# Exploring a nanobody interface with a DUF721 protein

The target is a DUF721 domain-containing protein from Acidihalobacter, and the sequence used here may be just one domain of it.

Target sequence: MRKINSFLPTELLAQASRYDVITQLLRASLPERLAQHAWYGGTLGEHIIVITDSGNWVTPLRFEQASILAHLRNEAGINAVRISIKVSPDPIPSER

The binder is a nanobody, with residues numbered sequentially along the chain rather than by an antibody scheme.

Starting design: QVQLVESGGGSVQPGESLRLSCQASGRISNIAVGAWYRQAPGKQRELVARILSDGLPRYGDSAWGRFTISRDNTRNTVYLQMTSLNVEDTAVYYCNGLIRDLDRGGRIVEYWGRGTQVTVSS

Predicted complex (target, then binder):
């Protein structure tokens, strides 16, 4: 795998693209109704941060933890042991 | 360059079956996620099914119980077996993939096929 720095047109665009791709991978591991309410929020320690737009989705997302962890490990190389769920009514960062 | 090519579409009568195929060509490492979407005239594109690299399928509401998604990793191909077709299944079916593209530094890139028409009419 090539380093991100060797692909510079911009490091900021590359990072934003990576979060978008990981969100797509995350959503692919979920039932469709739930997928529309999940975004990748990065990692913190050994946790994958999953952002959702309503508290109603916290429990269903928790039930999908094993699927999320396995898929992101296999396809994104993210080695985490749990998910951390954060509720944000506006989950998309304002500038990307 | 990577391309997704659909095949297997056509015209059938209600109750019949079709099998769609989508082959990824180009220099790819793997298909991380394969998917089928469909769009009927005047309607929004909707997910029919998706399948992870390990074979785990997920289905949209329109497919539940009647359609089966599968994949052959040695041929870089994703299939959609459609049974018990009815008139509401008439649509253009699009292959979609999150594909690790070796010509793009091994990054995962989203690709779409051109679509294949499925028409169900009596």
């Amino acid at each position: 795998m090539r380093k991100i720095n060797s692909f510079l047109p911009t490091e900021l665009l590359a990072q934003a693209s990576r979060y978008d791709v990981i969100t797509q991978l995350l959503r692919a591991s979920l039932p469709e109704r739930l997928a529309q309410h999940a975004w990748y929020g990065g990692t913190l320690g050994e946790h994958i941060i999953v952002i959702t737009d309503s508290g109603n989705w916290v429990t269903p997302l928790r039930f999908e933890q094993a699927s999320i962890l396995a898929h992101l490990r296999n396809e994104a190389g993210i080695n985490a042991v749990r998910i951390s769920i954060k509720v944000s009514p506006d989950p998309i960062p304002s500038e990307r | 360059q990577v391309q997704l090519v659909e095949s297997g579409g056509g015209s059938v009568q209600p109750g019949e079956s079709l099998r769609l195929s989508c082959q990824a060509s180009g220099r790819i490492s793997n298909i991380a996620v394969g998917a089928w979407y469909r769009q009927a005239p005047g309607k929004q594109r909707e997910l029919v099914a998706r399948i992870l690299s390990d074979g785990l399928p997920r289905y949209g509401d329109s497919a539940w119980g009647r359609f089966t998604i599968s994949r052959d990793n040695t041929r870089n191909t994703v299939y959609l077996q459609m049974t018990s077709l009815n008139v509401e299944d008439t649509a253009v079916y699009y292959c979609n993939g999150l594909i690790r593209d070796l010509d793009r530094g091994g990054r995962i890139v989203e690709y779409w096929g051109r679509g294949t028409q499925v028409t169900v009419s009596s």

The site is mostly helical. One target stretch runs from Val21 through Ala28 and Ser29, then through a short loop at Leu30 and Pro31 to Glu32 and Ala35. Another supplies Glu64, Ser67, His71 and Glu75.

All structures and outcomes here are computed predictions, untested by experiment. Each variant is built on, and compared with, the best design so far, called the working design.

## 1. L52I

Leu52, in the binder's CDR2, rests against the target's Ala28 and His71. Swapping it for isoleucine is expected to reduce affinity sharply, and the complex cannot be modelled with confidence. Isoleucine branches closer to the backbone, which may spoil the fit in this setting.

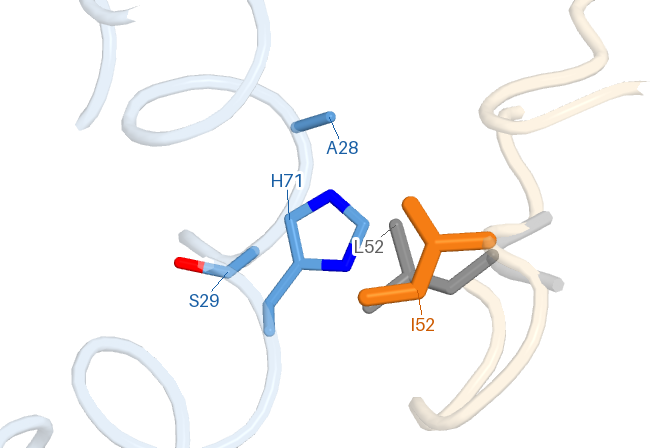
L52I overlaid on the earlier pose near Ala28, Ser29 and His71, with the old side chain gray, the new one orange and target residues blue. Dashes in these pictures mark polar contacts in a single prediction; the discussion ignores those that don't recur across predictions.

## 2. V33T + R58K

The binder's Val33 touches the target's Ala28. Its Arg58 hydrogen-bonds to the backbone of the target's Ser29, lies against Leu30 and Pro31, and forms a salt bridge with Glu64.

Predicted binding is much weaker, with no reliable pose. Threonine adds polarity at a nonpolar contact and lysine offers fewer hydrogen-bond donors, so either could be responsible.

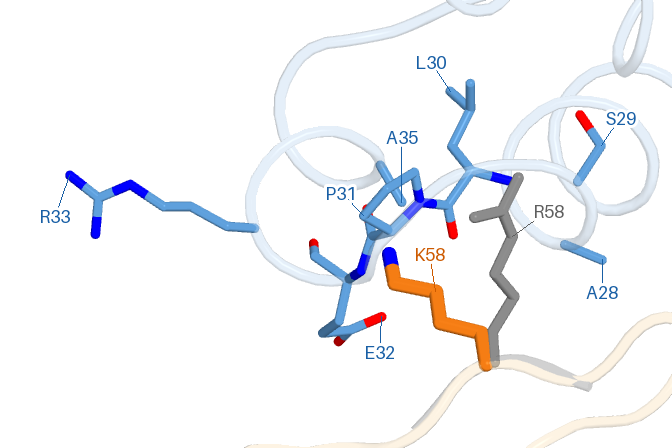
R58K overlaid on the earlier pose, near the target's Ser29, Leu30 and Pro31.

## 3. R50Y + R100H

The binder's Arg50 contacts the target's Ala28 and pairs with Glu32, while Arg100 in CDR3 hydrogen-bonds to the backbone of Glu75. This variant is a far poorer predicted binder, and its placement is uncertain. Removing two positive charges beside target glutamates is a plausible cause.

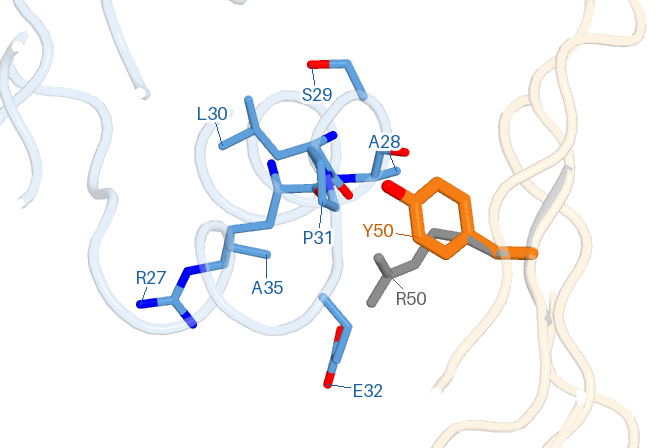
R50Y overlaid on the earlier pose, near the target's Ala28 and Glu32.

## 4. A32F + L52M

Ala32 in CDR1 sits against the target's Glu75, and Leu52 meets Ala28 and His71. Together, the edits are predicted to be strongly deleterious. No dependable pose emerges; phenylalanine may crowd Glu75, though methionine's share is unknown.

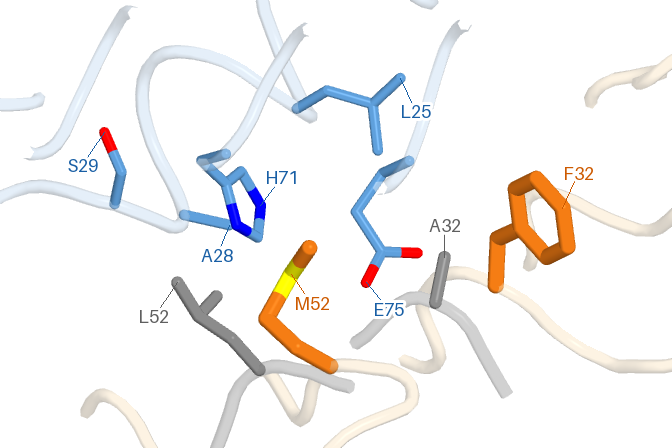
A32F + L52M, with the target's Leu25, Ala28, His71 and Glu75.

## 5. R58H

This edit alone replaces the arginine that reaches the target's Ser29, Leu30, Pro31 and Glu64. It is predicted to be roughly neutral, and the working design stays as it is.

His58 keeps only the Leu30 contact, while the binder's Ile108 gains one with Glu75. The Glu64 salt bridge therefore appears dispensable here.

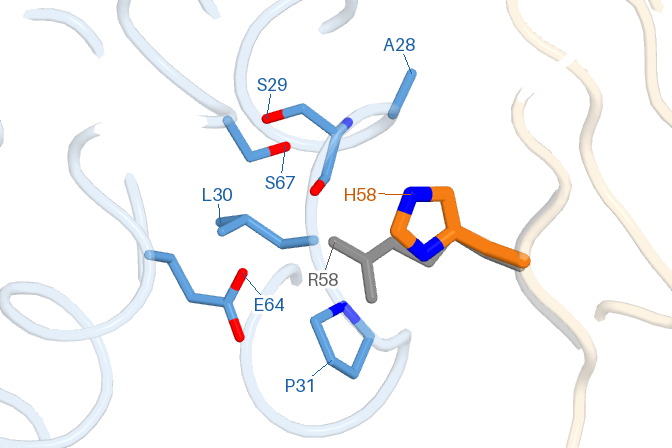
R58H, with the target's Ser29, Leu30, Pro31 and Glu64.

## 6. L52I + R58G

Both edits fall in CDR2, where Leu52 meets the target's Ala28 and His71 and Arg58 spans Ser29 to Pro31 and Glu64. Predicted affinity is far lower, and the binding arrangement is unresolved. L52I already does this alone, so the result says little about glycine.

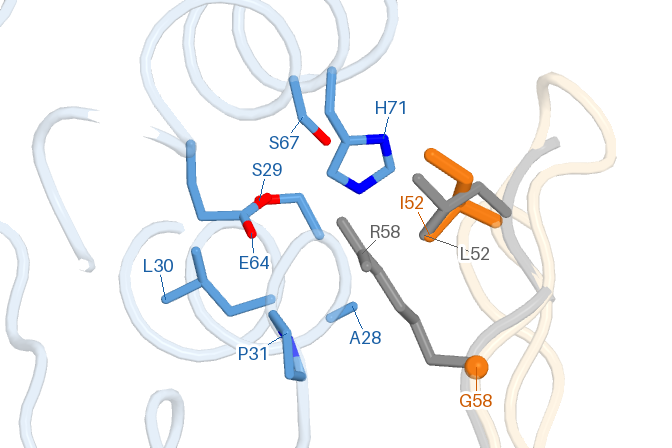
L52I + R58G overlaid on the earlier pose, near the target's Ala28, Leu30, Glu64 and His71.

## 7. L52I + I108H

The swap at Leu52, beside the target's Ala28 and His71, now comes with an edit to Ile108, which touches Val21 and Leu25. The pair is expected to enhance affinity and becomes the working design.

Ile52 keeps leucine's contacts and adds Ser29. His108 retains Val21 and Leu25 while also touching and hydrogen-bonding to Glu75, although the binder's Leu98 loses Gln24. Since L52I alone fares badly, histidine's mix of ring surface and polar nitrogens probably makes the difference, but I108H is not tested by itself.

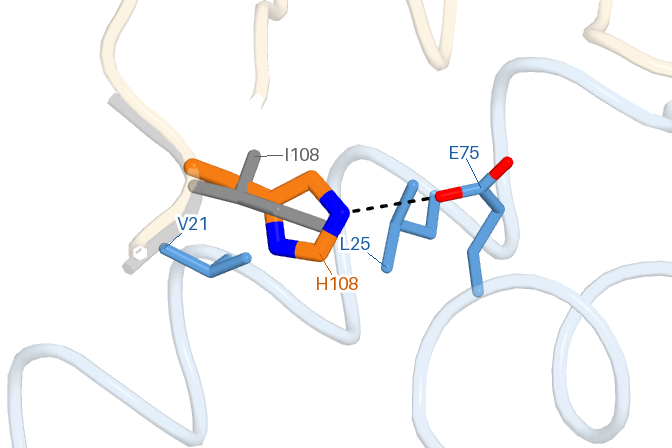
I108H, with the target's Val21, Leu25 and Glu75.

## 8. R104L

Arg104 in CDR3 has no lasting contact with the target. With leucine there, predicted affinity is essentially unchanged, and the edit is not kept. Leu104 makes no stable contact either, consistent with a position outside the interface.

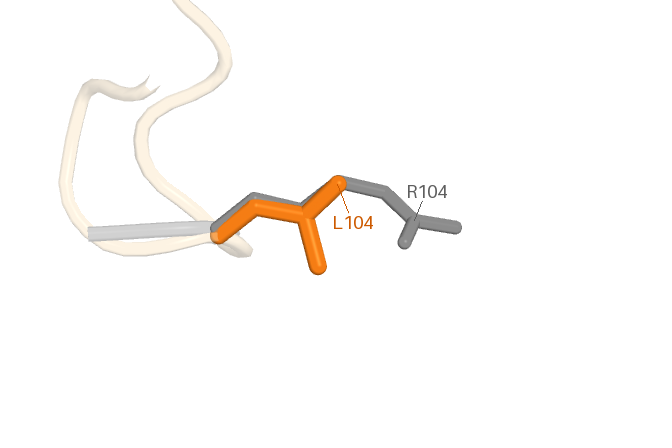
R104L, with no target residue close enough to draw.

## 9. Y59E

The binder's Tyr59 only grazes the target's Glu32. Predicted binding is much weaker with glutamate in its place.

Glu59 makes no persistent contact, and the binder's Ile52 loses Ser29. These small changes do not explain so large a drop, though repulsion from Glu32 or loss of support for CDR2 might.

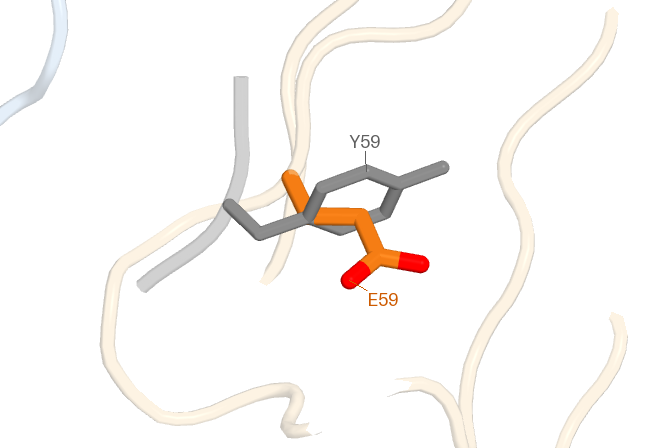
Y59E, with no target residue near enough to show.

## 10. A32P

The binder's Ala32 lies against the target's Glu75. Proline here is predicted to be highly deleterious, leaving no trustworthy pose. Its ring adds bulk and restricts the backbone, either of which could disturb a close fit.

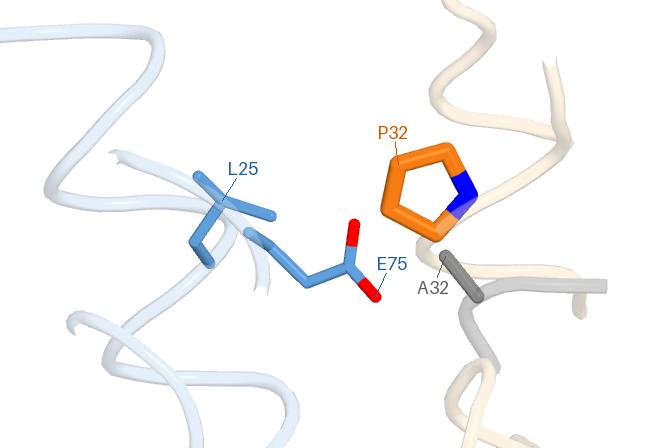
A32P, with the target's Leu25 and Glu75.

## 11. S53R + R58H

The binder's Ser53 hydrogen-bonds to the target's Glu75, and Arg58 engages Ser29 to Pro31 and Glu64. The result is a poorer predicted binder.

Arg53 forms a salt bridge with Glu75 and bonds to the Asn74 backbone. His58 lies along Ser29 to Pro31 and bonds to the Ser29 and Leu30 backbone, but lacks the Glu64 bridge. The binder's His108 no longer nestles against Glu75. R58H was neutral on the starting design, so suspicion falls on the bulky Arg53, without proof.

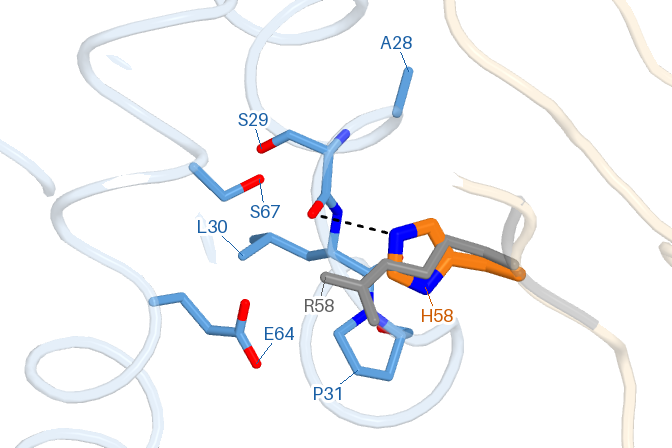
R58H, with the target's Ser29, Leu30, Pro31 and Glu64.

## 12. R50L + S53I

In the working design, Arg50 touches the target's Ala28, pairs with Glu32 and hydrogen-bonds to the backbone of Arg27, Ala28 and Leu30. Ser53 bonds to Glu75.

These edits are expected to reduce affinity greatly, and the model finds no convincing pose. Neither hydrocarbon side chain can supply those polar bonds, which likely matters.

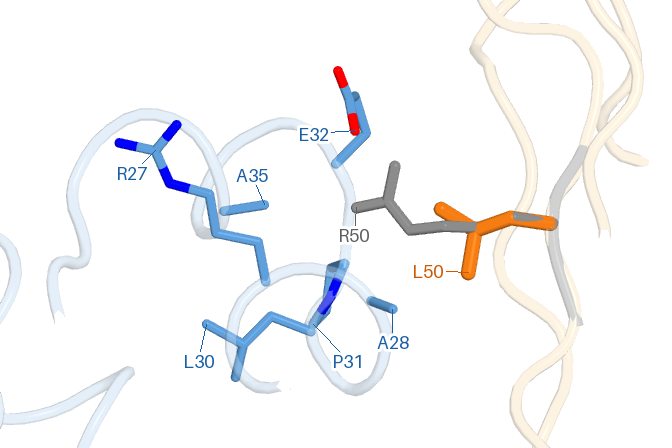
R50L overlaid on the earlier pose, near the target's Arg27, Ala28, Leu30 and Glu32.

## 13. R50A + R100S

The binder's Arg50 holds the same network around the target's Glu32, while Arg100 now has both a backbone hydrogen bond and a salt bridge with Glu75. Predicted affinity is much lower, with the pose in doubt. The short, uncharged replacements probably cannot reach these partners, though their effects cannot be separated.

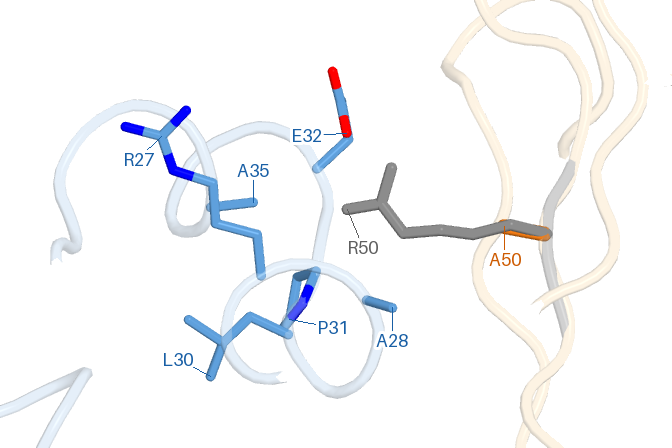
R50A overlaid on the earlier pose, near the target's Arg27, Ala28, Leu30 and Glu32.

## 14. I52R

The binder's Ile52 contacts the target's Ala28, Ser29 and His71. Arginine is predicted to be beneficial, and this variant becomes the working design.

Arg52 still lies against Ala28 and His71, and adds hydrogen bonds to Ser29 and to both the side chain and backbone of Ser67. Its long stem seems to do the nonpolar job while its tip reaches the serines. In CDR3, Leu98 regains Gln24, but His108 loses Leu25 and Glu75, so the gain comes despite losing that histidine's hydrogen bond.

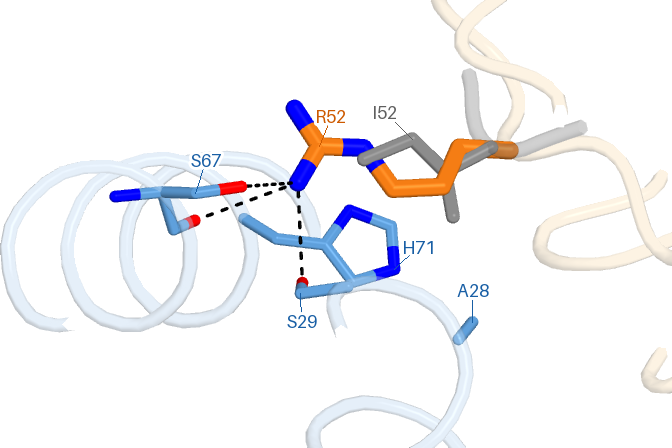
I52R, with the target's Ala28, Ser29, Ser67 and His71.

## 15. S53K + R58L

The binder's Ser53 bonds to the target's Glu75, while Arg58 contacts Ser29 to Pro31 and Glu64. Predicted binding is far weaker after these edits.

Lys53 makes a salt bridge with Glu75, and Leu58 touches only Leu30. The binder's Asn30 and Ala32 both lose Glu75, and Arg52 loses its bond to the Ser67 backbone. A long residue at position 53 may displace its neighbours, although Leu58 could also contribute.

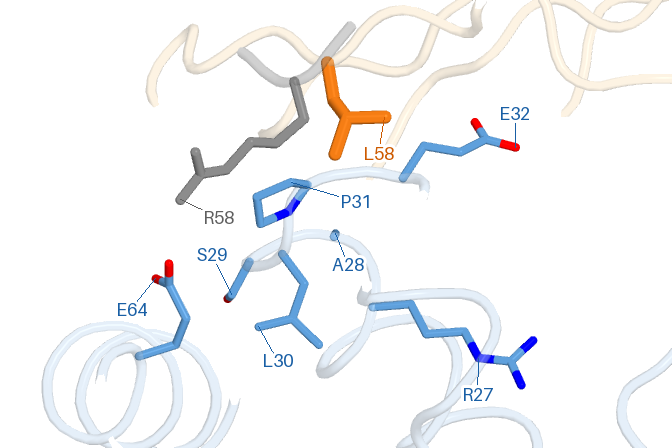
R58L, with the target's Ser29, Leu30, Pro31 and Glu64.

## 16. V33I + E110Y

The binder's Val33 meets the target's Ala28, and Glu110 just brushes Gln24. This combination is expected to reduce affinity.

Ile33 reaches Gln24 and Leu25 as well as Ala28, Tyr110 settles against Gln24, and His108 bonds to the Glu75 backbone. The binder's Leu98, however, loses Gln24. The larger side chains may be competing with it for space, so added contacts need not mean a better fit.

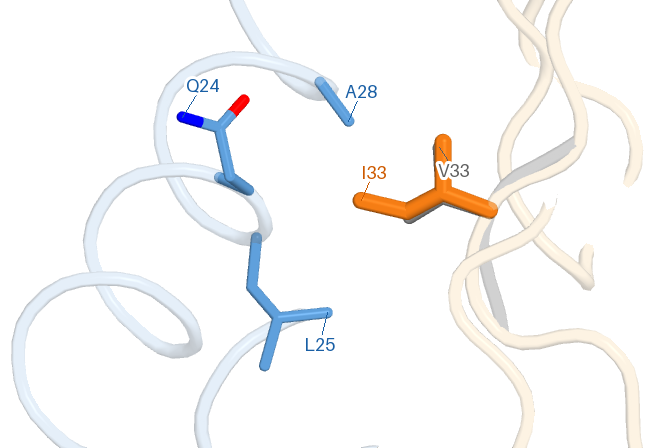
V33I, with the old binder overlaid on the new pose beside the target's Gln24, Leu25 and Ala28.

## 17. R100K + E110Y

The binder's Arg100 bonds to the backbone of the target's Glu75, and Glu110 sits at the fringe of Gln24. Predicted affinity is lower for this pair.

Lys100 keeps the charge but holds no steady contact. Tyr110 again meets Gln24, and Leu98 again loses it, this time gaining Val21. Either the missing hydrogen bond or the shift shared by both tyrosine variants could account for the decline.

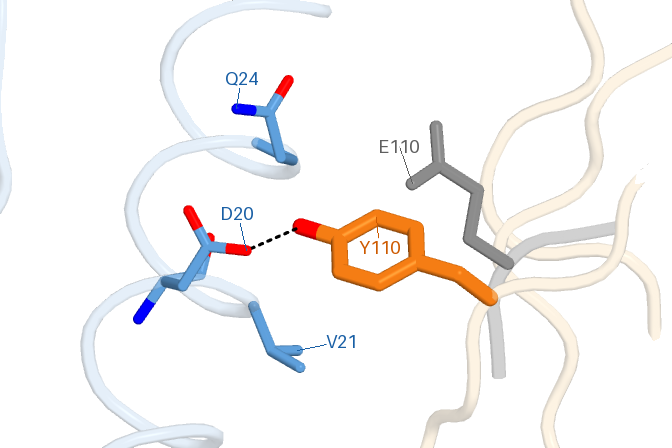
E110Y, with the target's Asp20, Val21 and Gln24.

## 18. A32Y + R52N

The binder's Ala32 adjoins the target's Glu75, while Arg52 links Ala28, Ser29, Ser67 and His71. The variant is a much poorer predicted binder, with no credible pose. Tyrosine may be too large for its spot, and asparagine too short to cover arginine's partners.

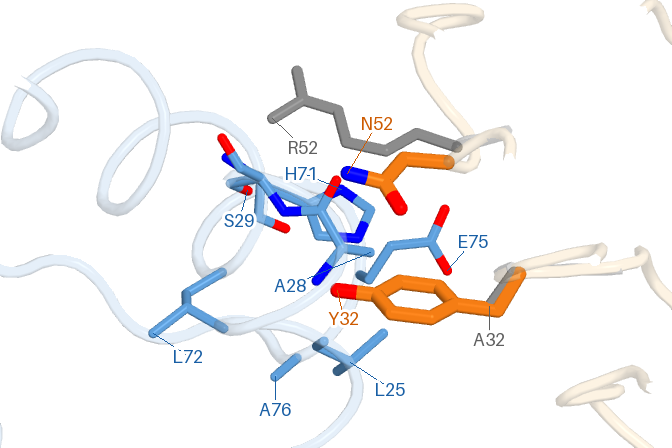
A32Y + R52N overlaid on the earlier pose, near the target's Ala28, Ser29, His71 and Glu75.

## 19. A32Q

Glutamine replaces the binder's alanine next to the target's Glu75. The edit is predicted to be strongly deleterious, and the complex cannot be placed reliably. Even a flexible side chain able to hydrogen-bond fares badly, suggesting that space is the constraint.

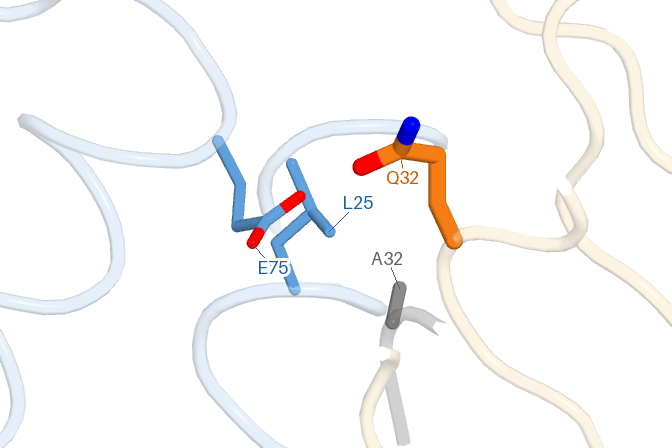
A32Q, with the target's Leu25 and Glu75.

## What this target wants

The best design is variant 14, which differs from the start by L52R + I108H. Its predicted binding is much stronger than the starting design's, though the modelled interface is only moderately confident.

Final design: QVQLVESGGGSVQPGESLRLSCQASGRISNIAVGAWYRQAPGKQRELVARIRSDGLPRYGDSAWGRFTISRDNTRNTVYLQMTSLNVEDTAVYYCNGLIRDLDRGGRHVEYWGRGTQVTVSS

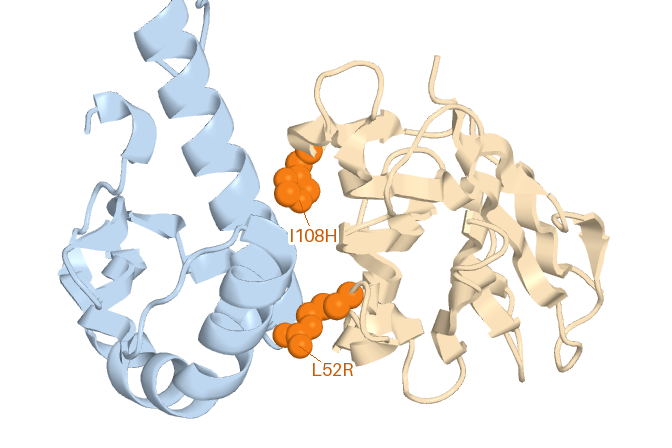
The final complex, with the target pale blue, the binder pale orange and side chains that differ from the start as orange spheres.

At the centre, the predictions favor arginine at binder position 52, combining nonpolar contact at the target's Ala28 and His71 with hydrogen bonds to Ser29 and Ser67. They also support keeping Arg50 opposite Glu32, although it is only ever changed alongside another residue.

Around the target's Glu75, they favor a small Ala32 and hydrogen bonds from Asn30, Ser53 and Arg100. Proline and glutamine at position 32 each sharply lower predicted affinity. Both variants with a long, positive residue at position 53 also fall behind, despite forming a salt bridge.

The binder's Val33, Leu98 and His108 cover the target's Ala28, Gln24, Leu25 and Val21, with His108 ultimately touching only Val21. Position 58 accepts arginine or, in the starting design, histidine, and position 104 tolerates leucine. The predictions argue against extra bulk at position 32, glutamate in place of Tyr59 and, less certainly, larger side chains crowding the target's Gln24.